# Substitutions in a nanobody directed at the ferric uptake regulation protein

The nanobody was modelled over a surface of the bacterial ferric uptake regulation protein made up of a prominent helix, the loop leading into it, and parts of neighboring helices and loops. All structures and binding outcomes described here were computed rather than measured experimentally.

Target sequence: MKSSAELLKEHQLKVTPQRLKIIKMLEEYGHLNVDELYNEMLKEFPSVSLATIYKNINQMIDSGIIQEVKLPQTKSVYELIKEPHLHMICNICLNVEDIIIGTDKIIEEAEKLSGYKIEDSFMTLRGICPSCQNQS

Starting nanobody sequence: QVQLVETGGGLVQAGGSLRLSCAASGNISDIYLMGWFRQAPGKQRELVAAIGRSGRTYYADSVKGRFTISRDNTKGSVYLQMNSLKPEDTAVYYCAADDEDNDDYDPAYWGRGTQVTVSS

Computed backbone of the complex, before any changes:
């Protein structure tokens, strides 16, 4: 497992305590929106501004460390870029979960049917999570 | 070495519109983030809207849908279109900017502010 400092250096970003903390929070929580991340950052950096957190998030997106997961009718969440995965969204509680599942067959079939050379994919599935199913 | 100058403030009736402009001068090539803050009397300064070099925007919940931030990277200018203004929008509005490499807790550069007053 690469250290957070090694990850920042690989993506040509200076290693700062704020960027290290952002990576740690995304490692621990998986997905956070900007307000949730800001609240976590205030615990260690009480004087940090929301603008500074937003700047760091945008820089880390531009560098390829973080990606934005746009969600329907709610704030985007951010995650560390990692191996291919699916995003599962609960239509009731709006919780977002990642499922690591092989997509090679789906991509191969799409290339055969379309003639495209597929260079990237982003997949989201919506449904009802186990917790919300138990509430019915 | 960046200076920020705000223009466009003033008095407007509720429901009206204003457009704020901020011009950056000096060594603007490293500016990554630009934005608008506001401070009403007796309150803490708050972020209103921000825009990164790539055009990604942020809005405070209180202004989303009414305010639009935009940016001209070549001029080093940032704009805030304020529509459907409410008396609670009354504040001094500050332009702010930050360098790509600044690791402080606040943006590095601030304007002197422009007063926006929304009468009921």
């Amino acid at each position: 497992m690469k250290s957070s400092a090694e990850l920042l250096k690989e993506h040509q970003l200076k290693v700062t305590p704020q960027r290290l903390k952002i990576i740690k929070m995304l490692e621990e929580y998986g997905h956070l929106n900007v307000d949730e991340l800001y609240n976590e950052m205030l615990k260690e950096f009480p004087s940090v501004s929301l603008a500074t957190i937003y700047k760091n998030i945008n820089q880390m997106i531009d560098s390829g460390i973080i990606q934005e997961v746009k969600l329907p009718q709610t704030k985007s969440v951010y995650e560390l870029i990692k191996e291919p995965h699916l995003h599962m969204i609960c239509n009731i509680c709006l919780n977002v979960e990642d499922i690591i599942i092989g997509t090679d067959k789906i991509i191969e079939e799409a290339e055969k049917l379309s003639g495209y050379k597929i260079e990237d994919s982003f997949m989201t599935l919506r449904g009802i999570c186990p917790s919300c199913q138990n509430q019915s | 070495q960046v200076q920020l100058v705000e223009t466009g403030g003033g008095l407007v009736q509720a429901g009206g519109s204003l457009r704020l402009s901020c011009a950056a001068s000096g060594n603007i090539s490293d500016i990554y983030l630009m934005g608008w803050f506001r401070q009403a009397p007796g309150k803490q300064r708050e972020l209103v809207a921000a825009i990164g070099r790539s055009g990604r925007t942020y809005y405070a919940d209180s202004v989303k849908g009414r305010f639009t931030i935009s940016r001209d990277n070549t001029k080093g200018s940032v704009y805030l279109q304020m529509n459907s203004l409410k008396p609670e929008d009354t504040a001094v509005y500050y332009c702010a900017a930050d360098d790509e490499d600044n690791d402080d807790y606040d943006p590095a550069y601030w304007g002197r502010g422009t007063q926006v007053t929304v009468s009921s």

Residues were numbered sequentially along each chain, without an antibody numbering scheme. In the starting model, binder Y32, L33 and D98 gathered around target K55 on the prominent helix. CDR2 covered target Y54 and N58, framework residues F37 and L47 rested on target A51, and CDR3 reached across to target Q18 and S49. Each candidate was built from, and compared with, the best design so far, termed the current lead.

## CDR3 and CDR2

The binder substitution D104G scored above the starting design and became the current lead. Like the aspartate, the glycine hydrogen-bonded to target Q18 through its backbone. Nearby, binder D103 gained packing against target K14, and the backbone of binder D106 gained a hydrogen bond to target T52. Glycine allows backbone angles that are costly for other residues, so it may have let the loop settle more closely.

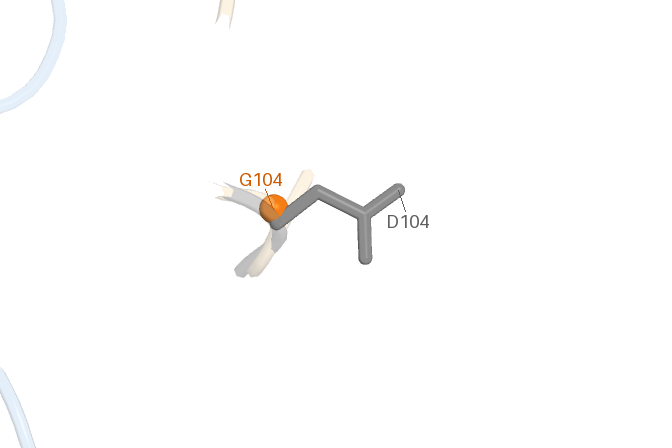
D104G, with no target residue near enough to draw; in the close-ups, old side chains are gray, new ones orange and target residues blue. In every panel, a dashed line is a polar contact in that particular model; the discussion ignores those that don't recur across predictions.

A candidate combining A50T, N102Y and D103G was strongly disfavored by the calculation and yielded no reliable binding geometry. In the current lead, binder A50 lay against target Y54, and the N102 backbone bonded to target K55. Binder D103 formed a salt bridge with target K14, which glycine could not supply, but the loss could not be assigned to any one substitution.

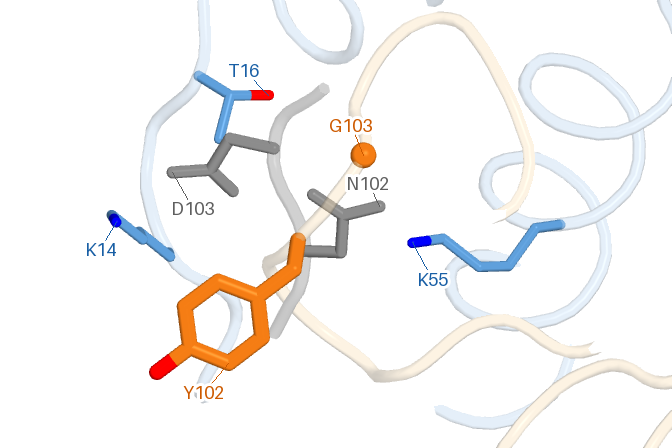
D103G and N102Y, overlaid on the earlier design's pose, with target K14, T16 and K55.

D106T scored about level with the current lead and was not retained. The threonine kept the backbone hydrogen bond to target T52 but lacked the aspartate's bond to target S49, and binder A50 lost its packing on target Y54. Neither lost contact appeared essential.

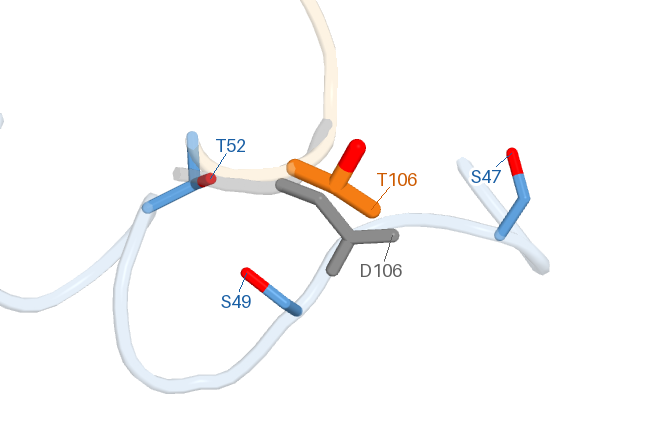
D106T beside target S47, S49 and T52.

G52S, in CDR2, was computed to be favorable and was carried forward. The glycine had made no persistent contact, whereas the serine packed against target N58. A small side chain probably filled spare room beside the helix without displacing its neighbors.

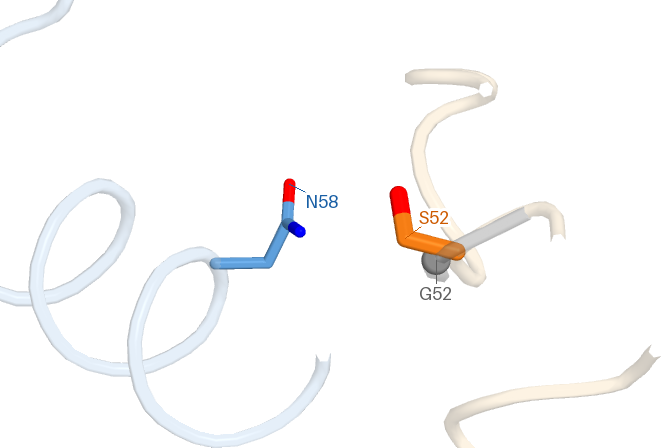
G52S beside target N58.

## The CDR3 turn near target Q18 and K55

With G104L, the candidate scored far below the current lead. The glycine's backbone hydrogen bond to target Q18 gave way to glancing contacts between the leucine and target Q18 and T52. Binder D106 also lost its backbone bond to T52. The bulky residue may have altered the shape of the turn while burying little surface in return.

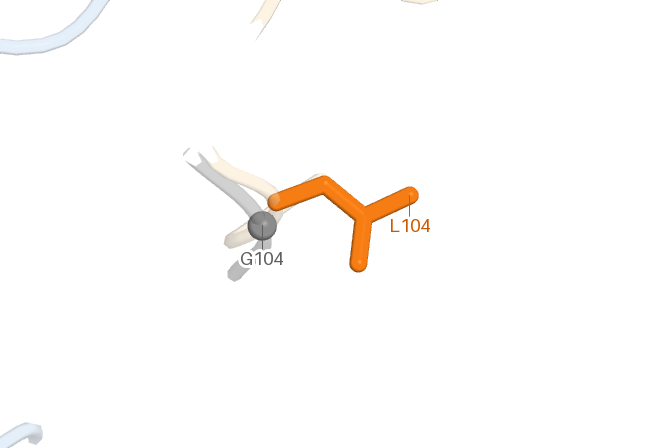
G104L, with no target residue close enough to be shown.

G104E was also computed to be highly unfavorable. No dependable pose emerged, so the fate of the backbone bond to target Q18 could not be followed. Since a hydrophobic and an acidic residue each fared poorly, and glycine had improved on aspartate, the position seemed to prefer glycine's small size or conformational freedom.

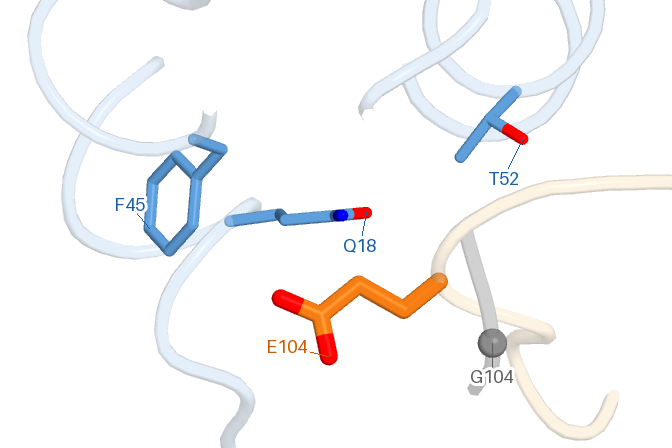
G104E with target Q18, F45 and T52.

The calculation disfavored N102Q. Glutamine preserved the backbone hydrogen bond to target K55, but the adjacent binder D103 lost its packing on target K14 and its backbone bond to target Q18. One extra methylene group may thus have shifted the loop, with consequences that appeared at the neighboring residue.

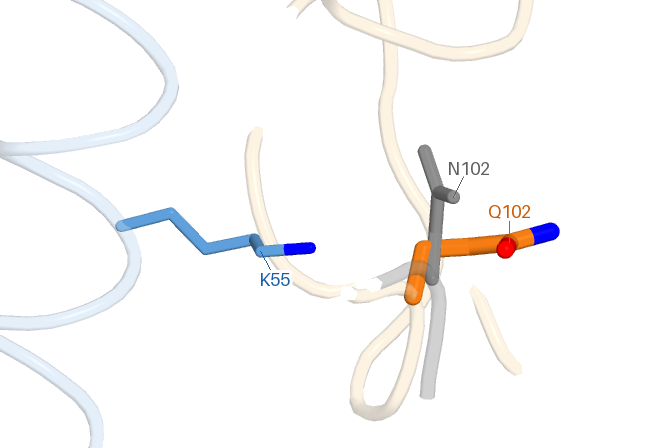
N102Q beside target K55.

## The target helix and its flanking loops

Together, L33I, D98Q and G104S scored far below the current lead, and the model could not place the binder with confidence. Binder L33 had packed on target A51, Y54 and K55, D98 had formed a salt bridge with K55, and the G104 backbone had bonded to target Q18. The candidate changed the branching of the leucine, removed a charge and added a side chain to the turn, and these effects could not be separated.

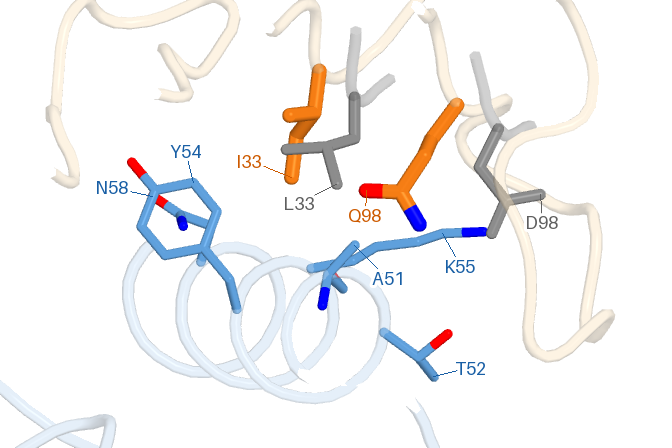
L33I and D98Q with target A51, T52, Y54, K55 and N58.

Y105D was computed to be roughly neutral, and the tyrosine was kept. Its ring had packed on target Q18, F45, S47 and V48. The aspartate gave up F45, hydrogen-bonded to Q18 and still touched S47 and V48, while the main-chain bonds to target S49 and T52 persisted. Binder D103 and D106 lost their backbone bonds to target Q18 and T52, respectively, without evident net cost. Position 105 therefore seemed to contribute largely through its backbone.

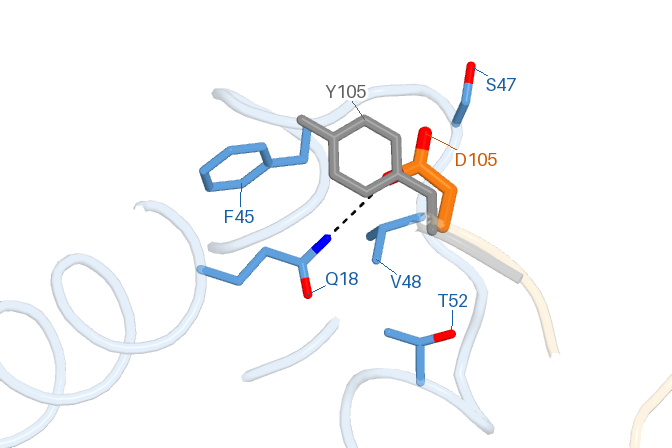
Y105D among target Q18, F45, S47, V48 and T52.

The combination of Y58D, D98N and G104D was heavily disfavored, with no well-defined complex predicted. It removed the binder ring that had covered target V34, L50 and Y54, neutralized the partner of target K55, and restored the starting aspartate in the turn. Any of these could have contributed.

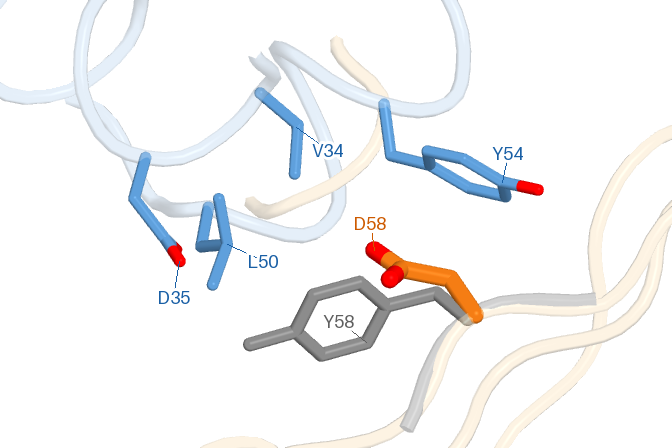
Y58D, overlaid on the earlier design's pose, with target V34, D35, L50 and Y54.

D98H alone scored far below the current lead. The histidine packed on target T52 and K55 and hydrogen-bonded to T52, but the salt bridge with K55 disappeared. The backbone bond from binder D99 to K55 was also lost, as was the packing of binder P107 on target A51. A larger, mostly uncharged ring was apparently a poor substitute for a carboxylate next to this lysine, in keeping with the earlier candidates that lacked D98.

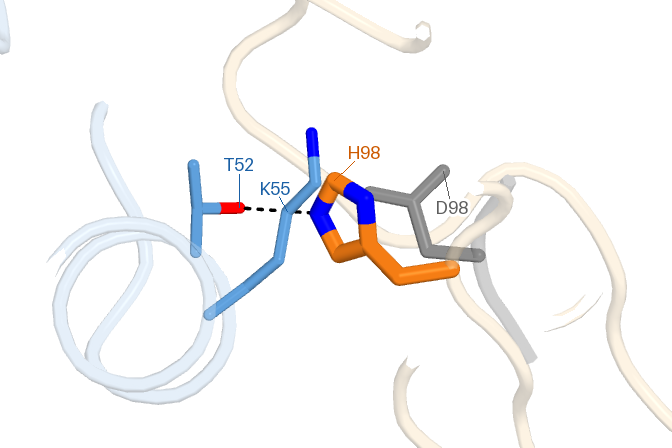
D98H beside target T52 and K55.

For L33F, the computed effect was markedly unfavorable. The leucine had packed on target A51, Y54 and K55, whereas the phenylalanine retained A51 and K55 but lost Y54. The rigid ring may have fitted the helix surface less well, although this modest change in contacts did not fully explain the size of the drop.

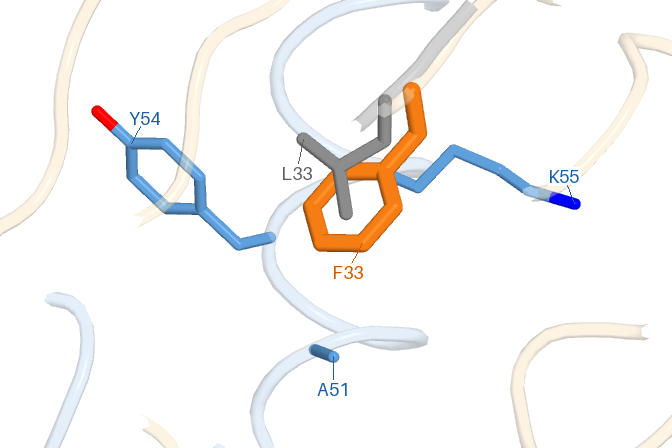
L33F against target A51, Y54 and K55.

D103L was strongly disfavored by the calculation and produced no trustworthy pose. The aspartate had packed against target K14, paired with its positive charge and bonded to target Q18 through the backbone. Leucine is of similar shape but cannot form a salt bridge, which suggested that the acidic group mattered. The earlier candidate containing D103G was consistent with this reading.

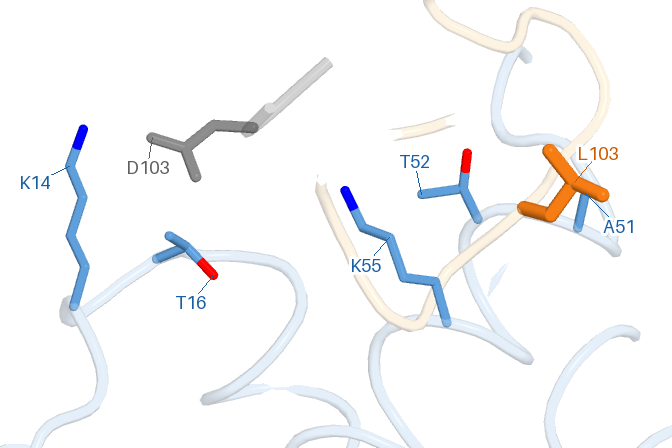
D103L, overlaid on the earlier design's pose, with target K14, T16, A51, T52 and K55.

A candidate carrying L33Q, S52Y and P107Q scored far below the current lead, and its position on the target remained uncertain. Polar glutamines replaced binder L33 and P107, which had both packed on target A51, while a large ring replaced the small serine beside target N58. Lost hydrophobic packing and crowding were both plausible, but neither was tested in isolation.

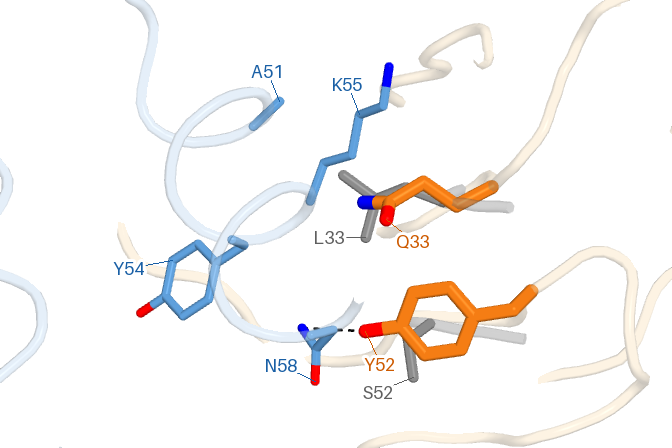
L33Q and S52Y with target A51, Y54, K55 and N58.

## The margins of the interface

Y58N, E100D and Y105L together scored on a par with the current lead and were not adopted. Binder N58 kept contact with target Y54 and hydrogen-bonded to target N58, but lacked the tyrosine's packing on target V34 and L50. The backbone of binder D100 bonded to target R19 as well as Q59, and binder L105 reproduced the tyrosine's contacts.

Elsewhere, binder L33 and A50 lost their packing on target Y54, while binder L47 gained it, and binder S52 lost contact with target N58. Binder S54 formed a hydrogen bond with target D62, and binder R56 a salt bridge with target E68. These gains and losses may have offset one another.

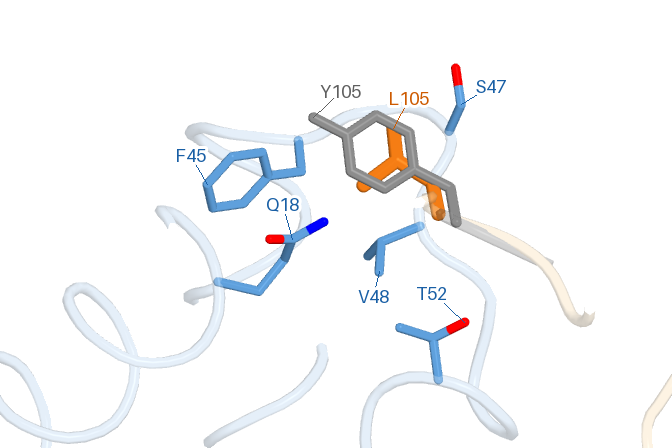
Y105L among target Q18, F45, S47, V48 and T52.

The calculation favored the set D30N, S54R and P107L, which became the current lead. Binder position 30 made no lasting contact before or after, and binder R54, like the serine, only grazed target D62. Binder L107 packed on target A51, as the proline had. Leucine may have fitted better, or arginine may have added attraction toward D62, but the contacts did not explain the gain and no substitution could be credited alone.

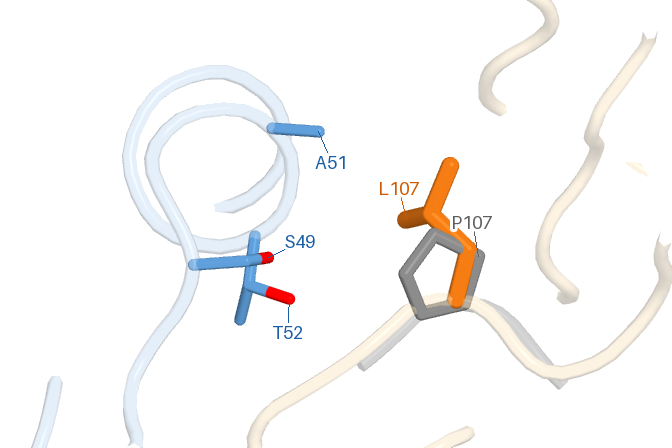
P107L with target S49, A51 and T52.

## The interface as a whole

The best design overall carried D30N, G52S, S54R, D104G and P107L. It scored far above the starting nanobody, and its interface was predicted with confidence.

Final nanobody sequence: QVQLVETGGGLVQAGGSLRLSCAASGNISNIYLMGWFRQAPGKQRELVAAISRRGRTYYADSVKGRFTISRDNTKGSVYLQMNSLKPEDTAVYYCAADDEDNDGYDLAYWGRGTQVTVSS

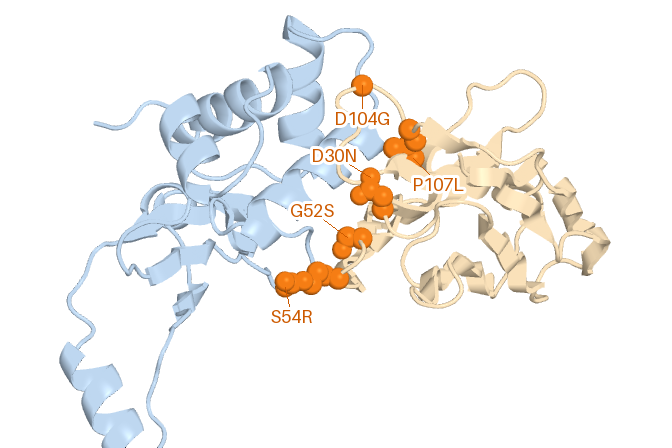
The complete final complex, with the target pale blue, the binder pale orange and side chains that differ from the start shown as orange spheres.

The predictions favored acidic residues at binder positions 98 and 103, facing target K55 and K14, and glycine at 104 in the turn beside target Q18. Along the helix, they favored leucine at binder 33, over target A51, Y54 and K55, and a small serine at binder 52, against target N58. Binder Y32 and R56 engaged target N58 and D62, and binder F37 and L47 covered target A51, although these residues were never varied.

Main-chain hydrogen bonds from CDR3 to target Q18, S49, T52 and K55 supported the rest of the modelled interface. Binder positions 105 and 106 tolerated different side chains, whereas 102 did better with asparagine than with glutamine. The changes to avoid, according to the calculations, were removing the charge at binder 98 or 103, introducing an aromatic ring at 33, and adding a large side chain at 104.